# An antibody Fv against DsrD, one swap at a time

The starting design is an antibody Fv aimed at the protein DsrD from Archaeoglobi, and it has no settled way of sitting on that target. Every structure here is modelled, and every effect on binding is predicted from those models rather than measured.

Target: MADYTEEDKQKVLAQLSKKTWKIPELAKILKMDKKVVKKIVQDLINEGVAGYWSSGSTTYVATKEYIEELEKKRAEG

Starting design: VH: QITLKESGPTLVKPTQTLTLTCTVSGFSVKDSYMNWIRQPPGKALEWLGVILKSGEADYNAAFMSRLTITKDNSKNQVVLTMNNMDPVDTATYYCAREYDVGEVDAFDYWGQGTLVTVSS VL: DIQMTQSPSSLSASVGDRVTITCKASQDIFTDLAWYQQKPGKAPKLLIYDTSRRYTGVPDRFSGSGYGTDFTFTISSLQPEDIATYFCQQDLLDTLTFGQGTKLEIK

Structure prediction before any mutation:
Amino acid sequence: MADYTEEDKQKVLAQLSKKTWKIPELAKILKMDKKVVKKIVQDLINEGVAGYWSSGSTTYVATKEYIEELEKKRAEG
Amino acid sequence: QITLKESGPTLVKPTQTLTLTCTVSGFSVKDSYMNWIRQPPGKALEWLGVILKSGEADYNAAFMSRLTITKDNSKNQVVLTMNNMDPVDTATYYCAREYDVGEVDAFDYWGQGTLVTVSS
Amino acid sequence: DIQMTQSPSSLSASVGDRVTITCKASQDIFTDLAWYQQKPGKAPKLLIYDTSRRYTGVPDRFSGSGYGTDFTFTISSLQPEDIATYFCQQDLLDTLTFGQGTKLEIK
Repeated sequence: MADYTEEDKQKVLAQLSKKTWKIPELAKILKMDKKVVKKIVQDLINEGVAGYWSSGSTTYVATKEYIEELEKKRAEG
Repeated sequence: QITLKESGPTLVKPTQTLTLTCTVSGFSVKDSYMNWIRQPPGKALEWLGVILKSGEADYNAAFMSRLTITKDNSKNQVVLTMNNMDPVDTATYYCAREYDVGEVDAFDYWGQGTLVTVSS
Repeated sequence: DIQMTQSPSSLSASVGDRVTITCKASQDIFTDLAWYQQKPGKAPKLLIYDTSRRYTGVPDRFSGSGYGTDFTFTISSLQPEDIATYFCQQDLLDTLTFGQGTKLEIK
């Protein structure tokens, strides 16, 4: 897999903090190769910064902070 | 109609270099993620590597010291080169296109495969 | 590497039966899993991607489910043409890996 720059990582991270994403959608918006975005996301998940969030049968990615806010809203009803 | 066809030698001797060519019609390799995957007789498939749209390649770490994947967009071909072949490398070799929609890098079109036998 | 372990290794079932095959990942792969059908001497065919999405043209008797480490592939009503080996595949970043396969036969 091609390596990524810190600049690319920060672009991905910035978007993950704004909403939940599917990886192909995120790659299209950032005009980045899908495989590069996937590697960045997985590294962010392994670092504990990002995570998966599920709605119905669909799984999305976002920062853990953003996911925690979504889960608080869901619990409050 | 989409077709992928692997071509090259079917018998190589230990230590020789294998070169296989995947010839594609029905879509452009320029705009696709093209993969090489092999299946030893009676065993699971093993992913070897992918060539990206940019022309950079990424390899399975177990093979990367002896594996090169290239492509020629004008000929719509992808080429696998694997050095220092050993009898354990006997397998059916496939080229495959990634289905570029899902989160998983799955393979929607495969070549028919070519069996490569490595023996003295 | 992430290991994919399928169960059972083989099974026999009758036409019309519900068939279930499982795939277990050695670590969390979320929903990043595909299922393939492979008939003898042929290349694999993609059936299911992203755990539960059917590939174009795949009959609706084929389905998938799961999350994390435990995944299930189901044929709701087995047909004679479904004789094949079925296997899963994951793609978390380090190395794309395949399950060892489940050979399905008709009684």

Binder residues are marked VH or VL and numbered sequentially along each chain, not by an antibody scheme. Each candidate is compared with the reference, the best design so far.

## The VH loops

VH Glu98Tyr: a worse predicted binder. This CDR-H3 swap replaces an acid with a bulky neutral ring. The charge may matter, but neither version docks reliably enough to show a partner, and the start remains the reference.

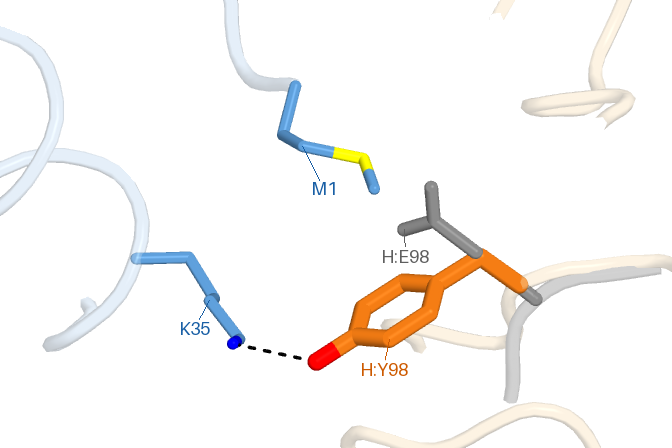
VH Glu98Tyr with the old binder overlaid on the new pose, showing the old side chain in gray, the new in orange, and target Met1 and Lys35 in blue. Only one of the repeated predictions is pictured each time, with dashes for its possible hydrogen bonds; the text counts only contacts that most of the models share.

In the modelling, VH Gly102Met appears to compromise binding. Glycine gives CDR-H3 flexibility and takes little room, and methionine may cost it either advantage. With both poses uncertain, that is only an inference. Glycine stays.

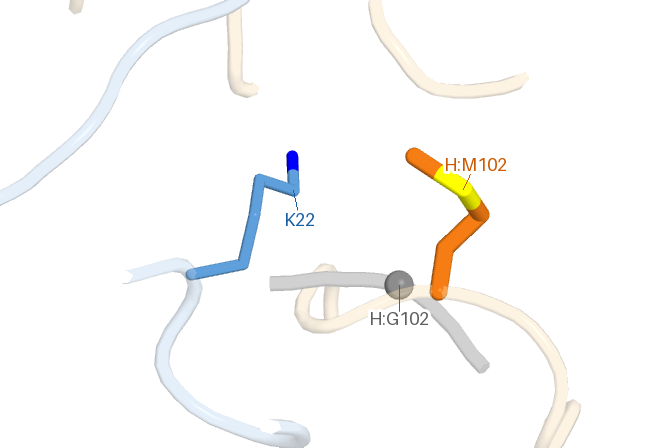
VH Gly102Met beside target Lys22.

Our calculations indicate that VH Leu52Asn disfavors complex formation. A hydrophobic CDR-H2 side chain becomes a polar amide, perhaps giving up useful packing, though neither version has dependable contacts to inspect. Leucine is retained.

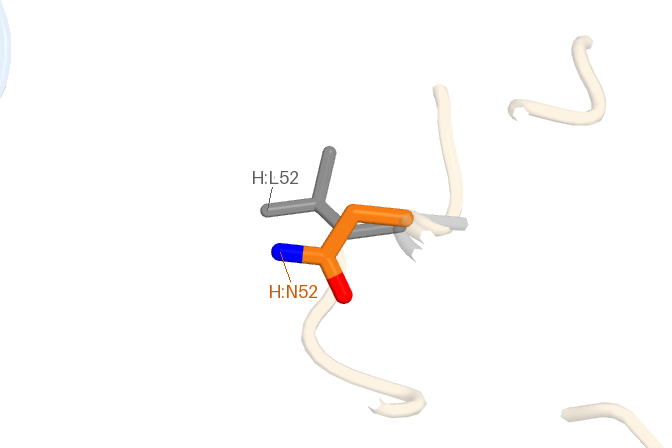
VH Leu52Asn with the old binder overlaid on the new pose and no target residue near enough to draw.

## CDR-L2, CDR-H2 and CDR-L3

VL Arg53Thr: little change in predicted binding. CDR-L2 loses a long, positive side chain, and the placement remains unresolved. Arginine seems to offer no clear advantage here, but the swap is not carried forward.

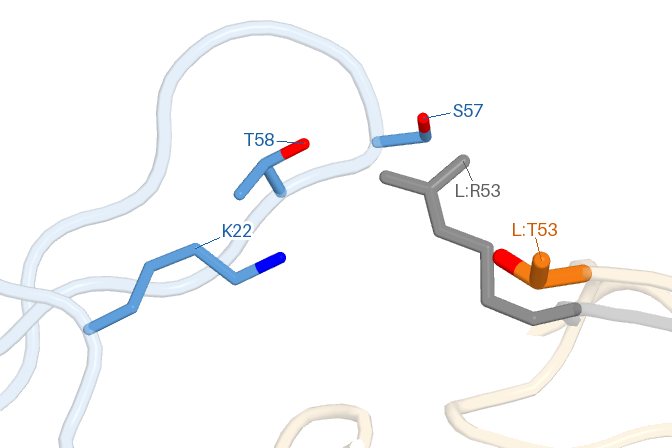
VL Arg53Thr with target Lys22, Ser57 and Thr58.

As modelled, VH Leu52Tyr appears to be neutral. Whereas the leucine design has no clear placement, this candidate rests its ring against target Ala2 and Lys35. Definite contacts alone do not guarantee a gain, and the reference is unchanged.

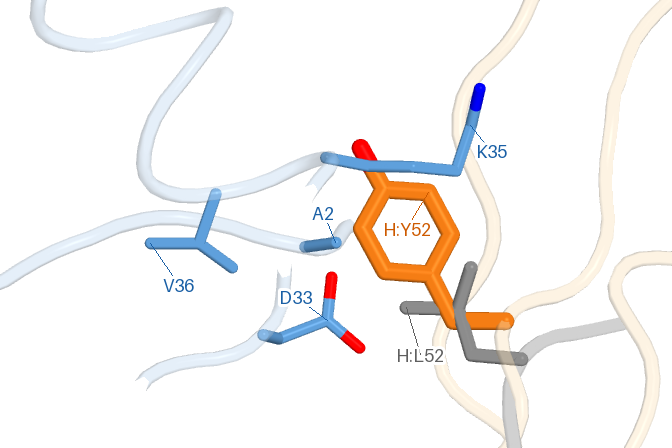
VH Leu52Tyr among target Ala2, Asp33, Lys35 and Val36.

The calculations indicate that VL Asp94Thr favors complex formation. In place of an uncertain pose, the CDR-L3 threonine now lies against target Lys38 and Lys39 and hydrogen bonds to target Gln42 through both backbone and side chain. An acid might seem the natural choice near lysines, but a compact hydroxyl and methyl apparently suit this helical surface better. This candidate becomes the reference.

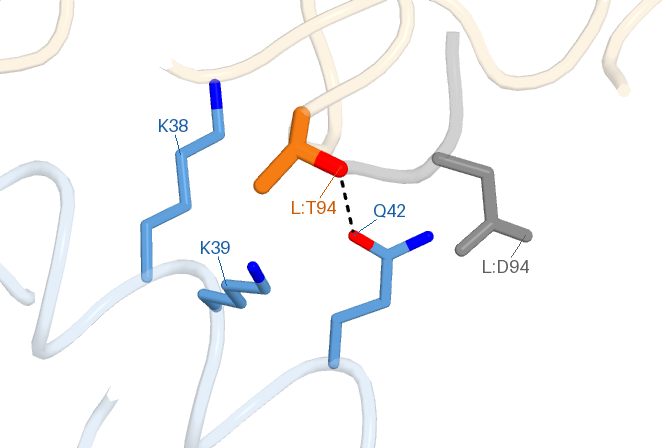
VL Asp94Thr with target Lys38, Lys39 and Gln42, the old binder overlaid on the new pose.

## Around the target's lysine-rich helix

VH Tyr33His: a far worse predicted binder. In the reference, this CDR-H1 tyrosine hydrogen bonds to target Asp33 and lies across target Asp33, Lys34 and Lys35. With histidine the docking becomes uncertain, perhaps because the smaller ring lacks the reach to do both jobs. Tyrosine stays.

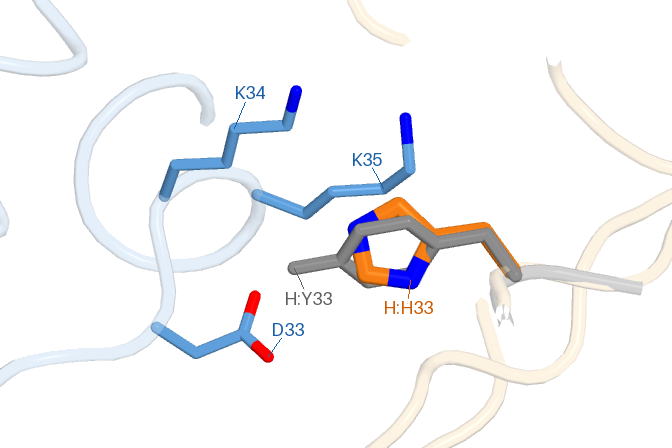
VH Tyr33His overlaid on the earlier design's pose, with target Asp33, Lys34 and Lys35.

By prediction, VH Asp105Glu appears to boost binding greatly. The CDR-H3 aspartate already forms salt bridges with target Lys35 and Lys38. Glutamate keeps both and also packs against Lys38, so its extra methylene probably gives a more comfortable reach. Although VL Leu93 loses its contact with target Gln42, this candidate becomes the reference.

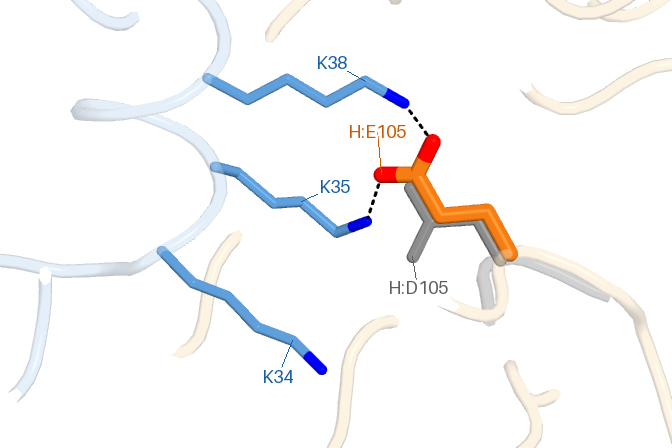
VH Asp105Glu with target Lys34, Lys35 and Lys38.

Our calculations indicate that VH Tyr33Asp strongly disfavors complex formation. The tyrosine's hydrogen bond and packing give way to an undefined pose. Aspartate has no ring and could bring a negative charge near target Asp33, drawbacks that the nearby lysines apparently cannot offset. The swap is dropped.

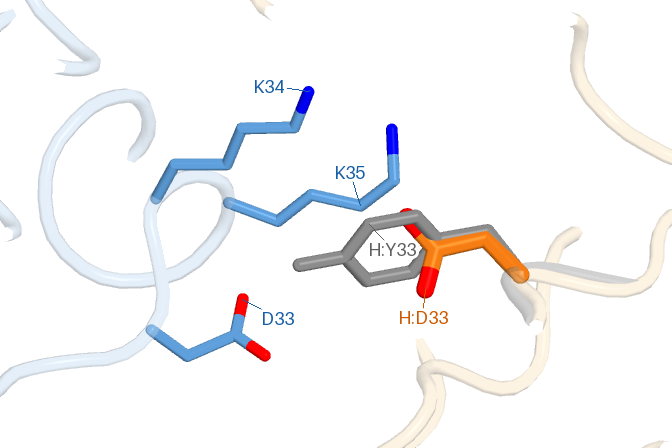
VH Tyr33Asp overlaid on the earlier design's pose, with target Asp33, Lys34 and Lys35.

VH Asp58Leu: a much worse binder in the model. This CDR-H2 aspartate touches target Ala2 and forms a salt bridge with target Lys39. Leucine cannot pair with a charge, which plausibly explains why the candidate no longer docks reliably. Aspartate is kept.

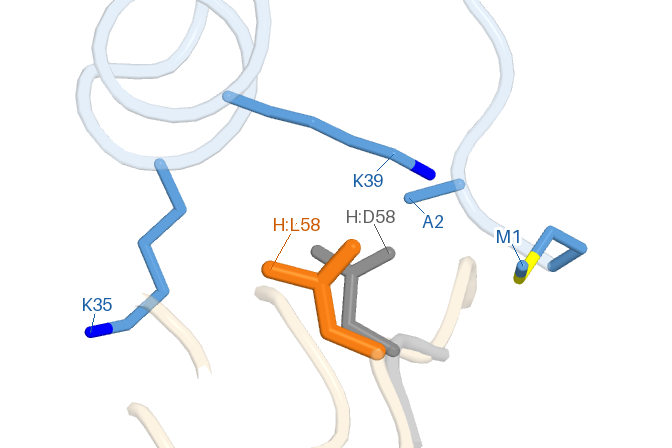
VH Asp58Leu overlaid on the earlier design's pose, with target Met1, Ala2, Lys35 and Lys39.

## The target's strands and N-terminus

In the predictions, VL Phe30Leu appears to compromise binding. Both CDR-L1 side chains meet target Tyr52 and Thr59, so the partners alone do not explain the loss. A flat aromatic ring may cover these strand residues better than a branched chain. Phenylalanine remains.

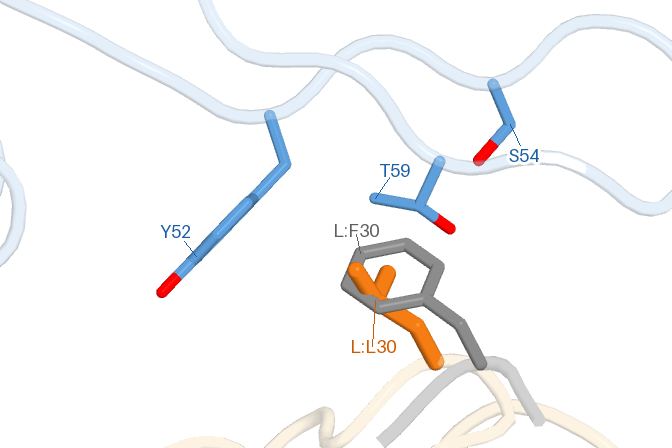
VL Phe30Leu with target Tyr52, Ser54 and Thr59.

The calculations indicate that VH Glu56Leu is roughly neutral toward complex formation. The CDR-H2 glutamate leans on target Ala2, while leucine finds no lasting partner. Elsewhere, VL Leu93 regains its contact with target Gln42. These changes may cancel or may both be minor, and the reference stands.

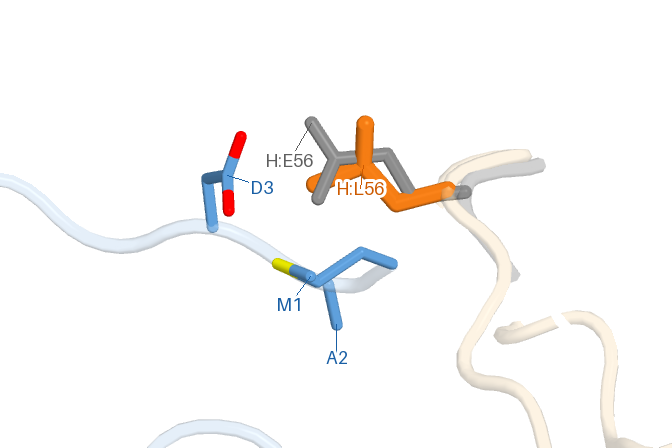
VH Glu56Leu with target Met1, Ala2 and Asp3.

VH Leu52Trp: a far worse predicted binder. Leucine nestles against target Asp33 and Lys35, whereas tryptophan meets target Asp3, Lys35 and Lys39 in a shifted pose. New hydrogen bonds join VH Ser54 to target Asp3 and VL Gln27 to target Thr59, and VH Glu56 gains a salt bridge with target Lys39.

However, VH Tyr33 loses its hydrogen bond to target Asp33 and its packing against target Asp33 and Lys34. The large indole seems to pull the Fv away from contacts worth more than those it gains, so leucine stays.

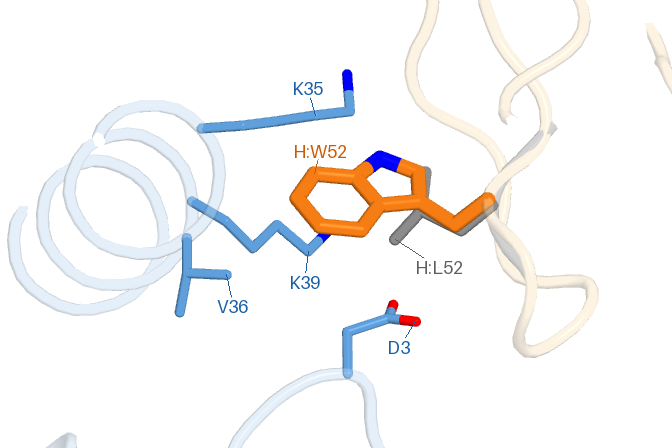
VH Leu52Trp with target Asp3, Lys35, Val36 and Lys39, the old binder overlaid on the new pose.

## CDR-H3, CDR-H1 and CDR-L1 at the helices

As modelled, VH Glu103Val appears to compromise binding severely. The CDR-H3 glutamate lies along target Lys22 and Pro24 and hydrogen bonds to the backbone of target Ile23. Valine touches Ile23 and Pro24, but its side chain cannot make that bond, a likely cause of the loss. Packing also disappears between VH Asp58 and target Ala2, and between VL Thr94 and target Lys38. Glutamate is retained.

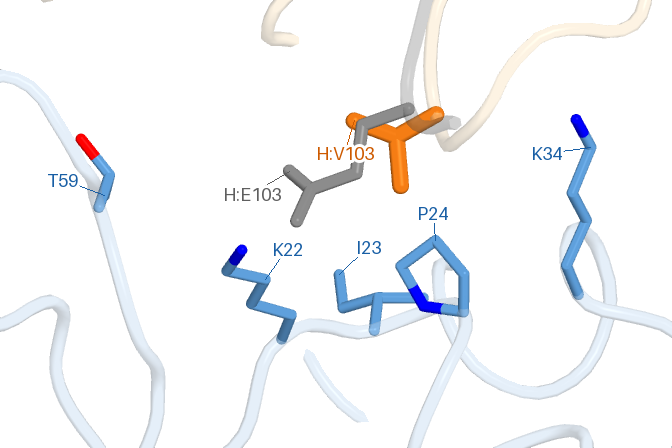
VH Glu103Val with target Lys22, Ile23, Pro24, Lys34 and Thr59.

Our calculations indicate that VH Tyr33Gln strongly disfavors complex formation. Glutamine can hydrogen bond, yet the pose becomes uncertain without tyrosine's hold on target Asp33, Lys34 and Lys35. Together with histidine and aspartate, this suggests that polarity cannot stand in for a broad ring tipped with a hydroxyl. The reference is unchanged.

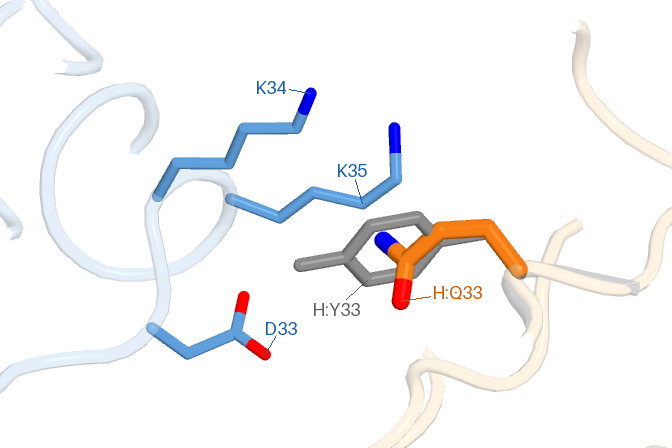
VH Tyr33Gln overlaid on the earlier design's pose, with target Asp33, Lys34 and Lys35.

VL Asp32Arg: a far better predicted binder. The CDR-L1 aspartate has no consistent partner, while arginine sits near target Lys38, where like charges would ordinarily repel. VL Leu93 again touches target Gln42, but it also does so in the neutral VH Glu56Leu candidate. The contacts therefore do not explain this gain. The candidate becomes the reference.

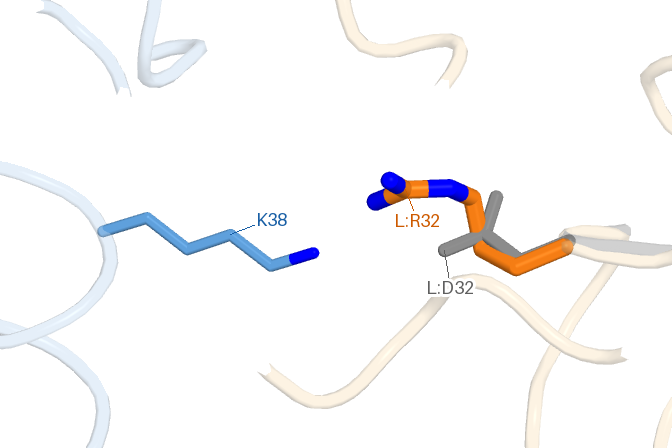
VL Asp32Arg beside target Lys38.

## The whole interface

The best design overall is VL Asp94Thr + VH Asp105Glu + VL Asp32Arg. It has a well-defined modelled interface and is predicted to bind far better than the start.

Final design: VH: QITLKESGPTLVKPTQTLTLTCTVSGFSVKDSYMNWIRQPPGKALEWLGVILKSGEADYNAAFMSRLTITKDNSKNQVVLTMNNMDPVDTATYYCAREYDVGEVEAFDYWGQGTLVTVSS VL: DIQMTQSPSSLSASVGDRVTITCKASQDIFTRLAWYQQKPGKAPKLLIYDTSRRYTGVPDRFSGSGYGTDFTFTISSLQPEDIATYFCQQDLLTTLTFGQGTKLEIK

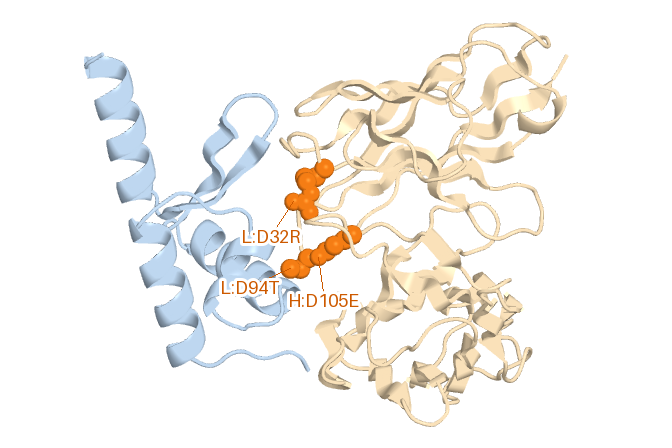
The whole final complex, with the target in pale blue, the binder in pale orange and side chains that differ from the start as orange spheres.

The predictions favor a binder that meets the target's lysines with well-placed acids. VH Glu98 pairs with target Lys35, VH Asp100 with target Lys34, and VH Asp58 with target Lys39. At VH 105, glutamate is preferred over aspartate for bridging target Lys35 and Lys38.

Around those charges, they favor the aromatic rings of VH Tyr33, across target Asp33 to Lys35, and VL Phe30, on target Tyr52 and Thr59. A moderately sized hydrophobic residue suits VH 52. Hydrogen bonds complete the fit: VH Glu103 reaches the target Ile23 backbone, VL Thr94 holds target Gln42, the VH Gly102 backbone meets target Lys34, and the backbone of VL Asp91 to Leu93 engages target Lys38.

The predictions argue against smaller polar residues at VH 33, asparagine or tryptophan at VH 52, methionine at VH 102, leucine at VL 30, and hydrophobic replacements for the acids at VH 58, 98 and 103. They also discourage using acids indiscriminately against this lysine-rich surface, since threonine at VL 94 and arginine at VL 32 both fare better than aspartate.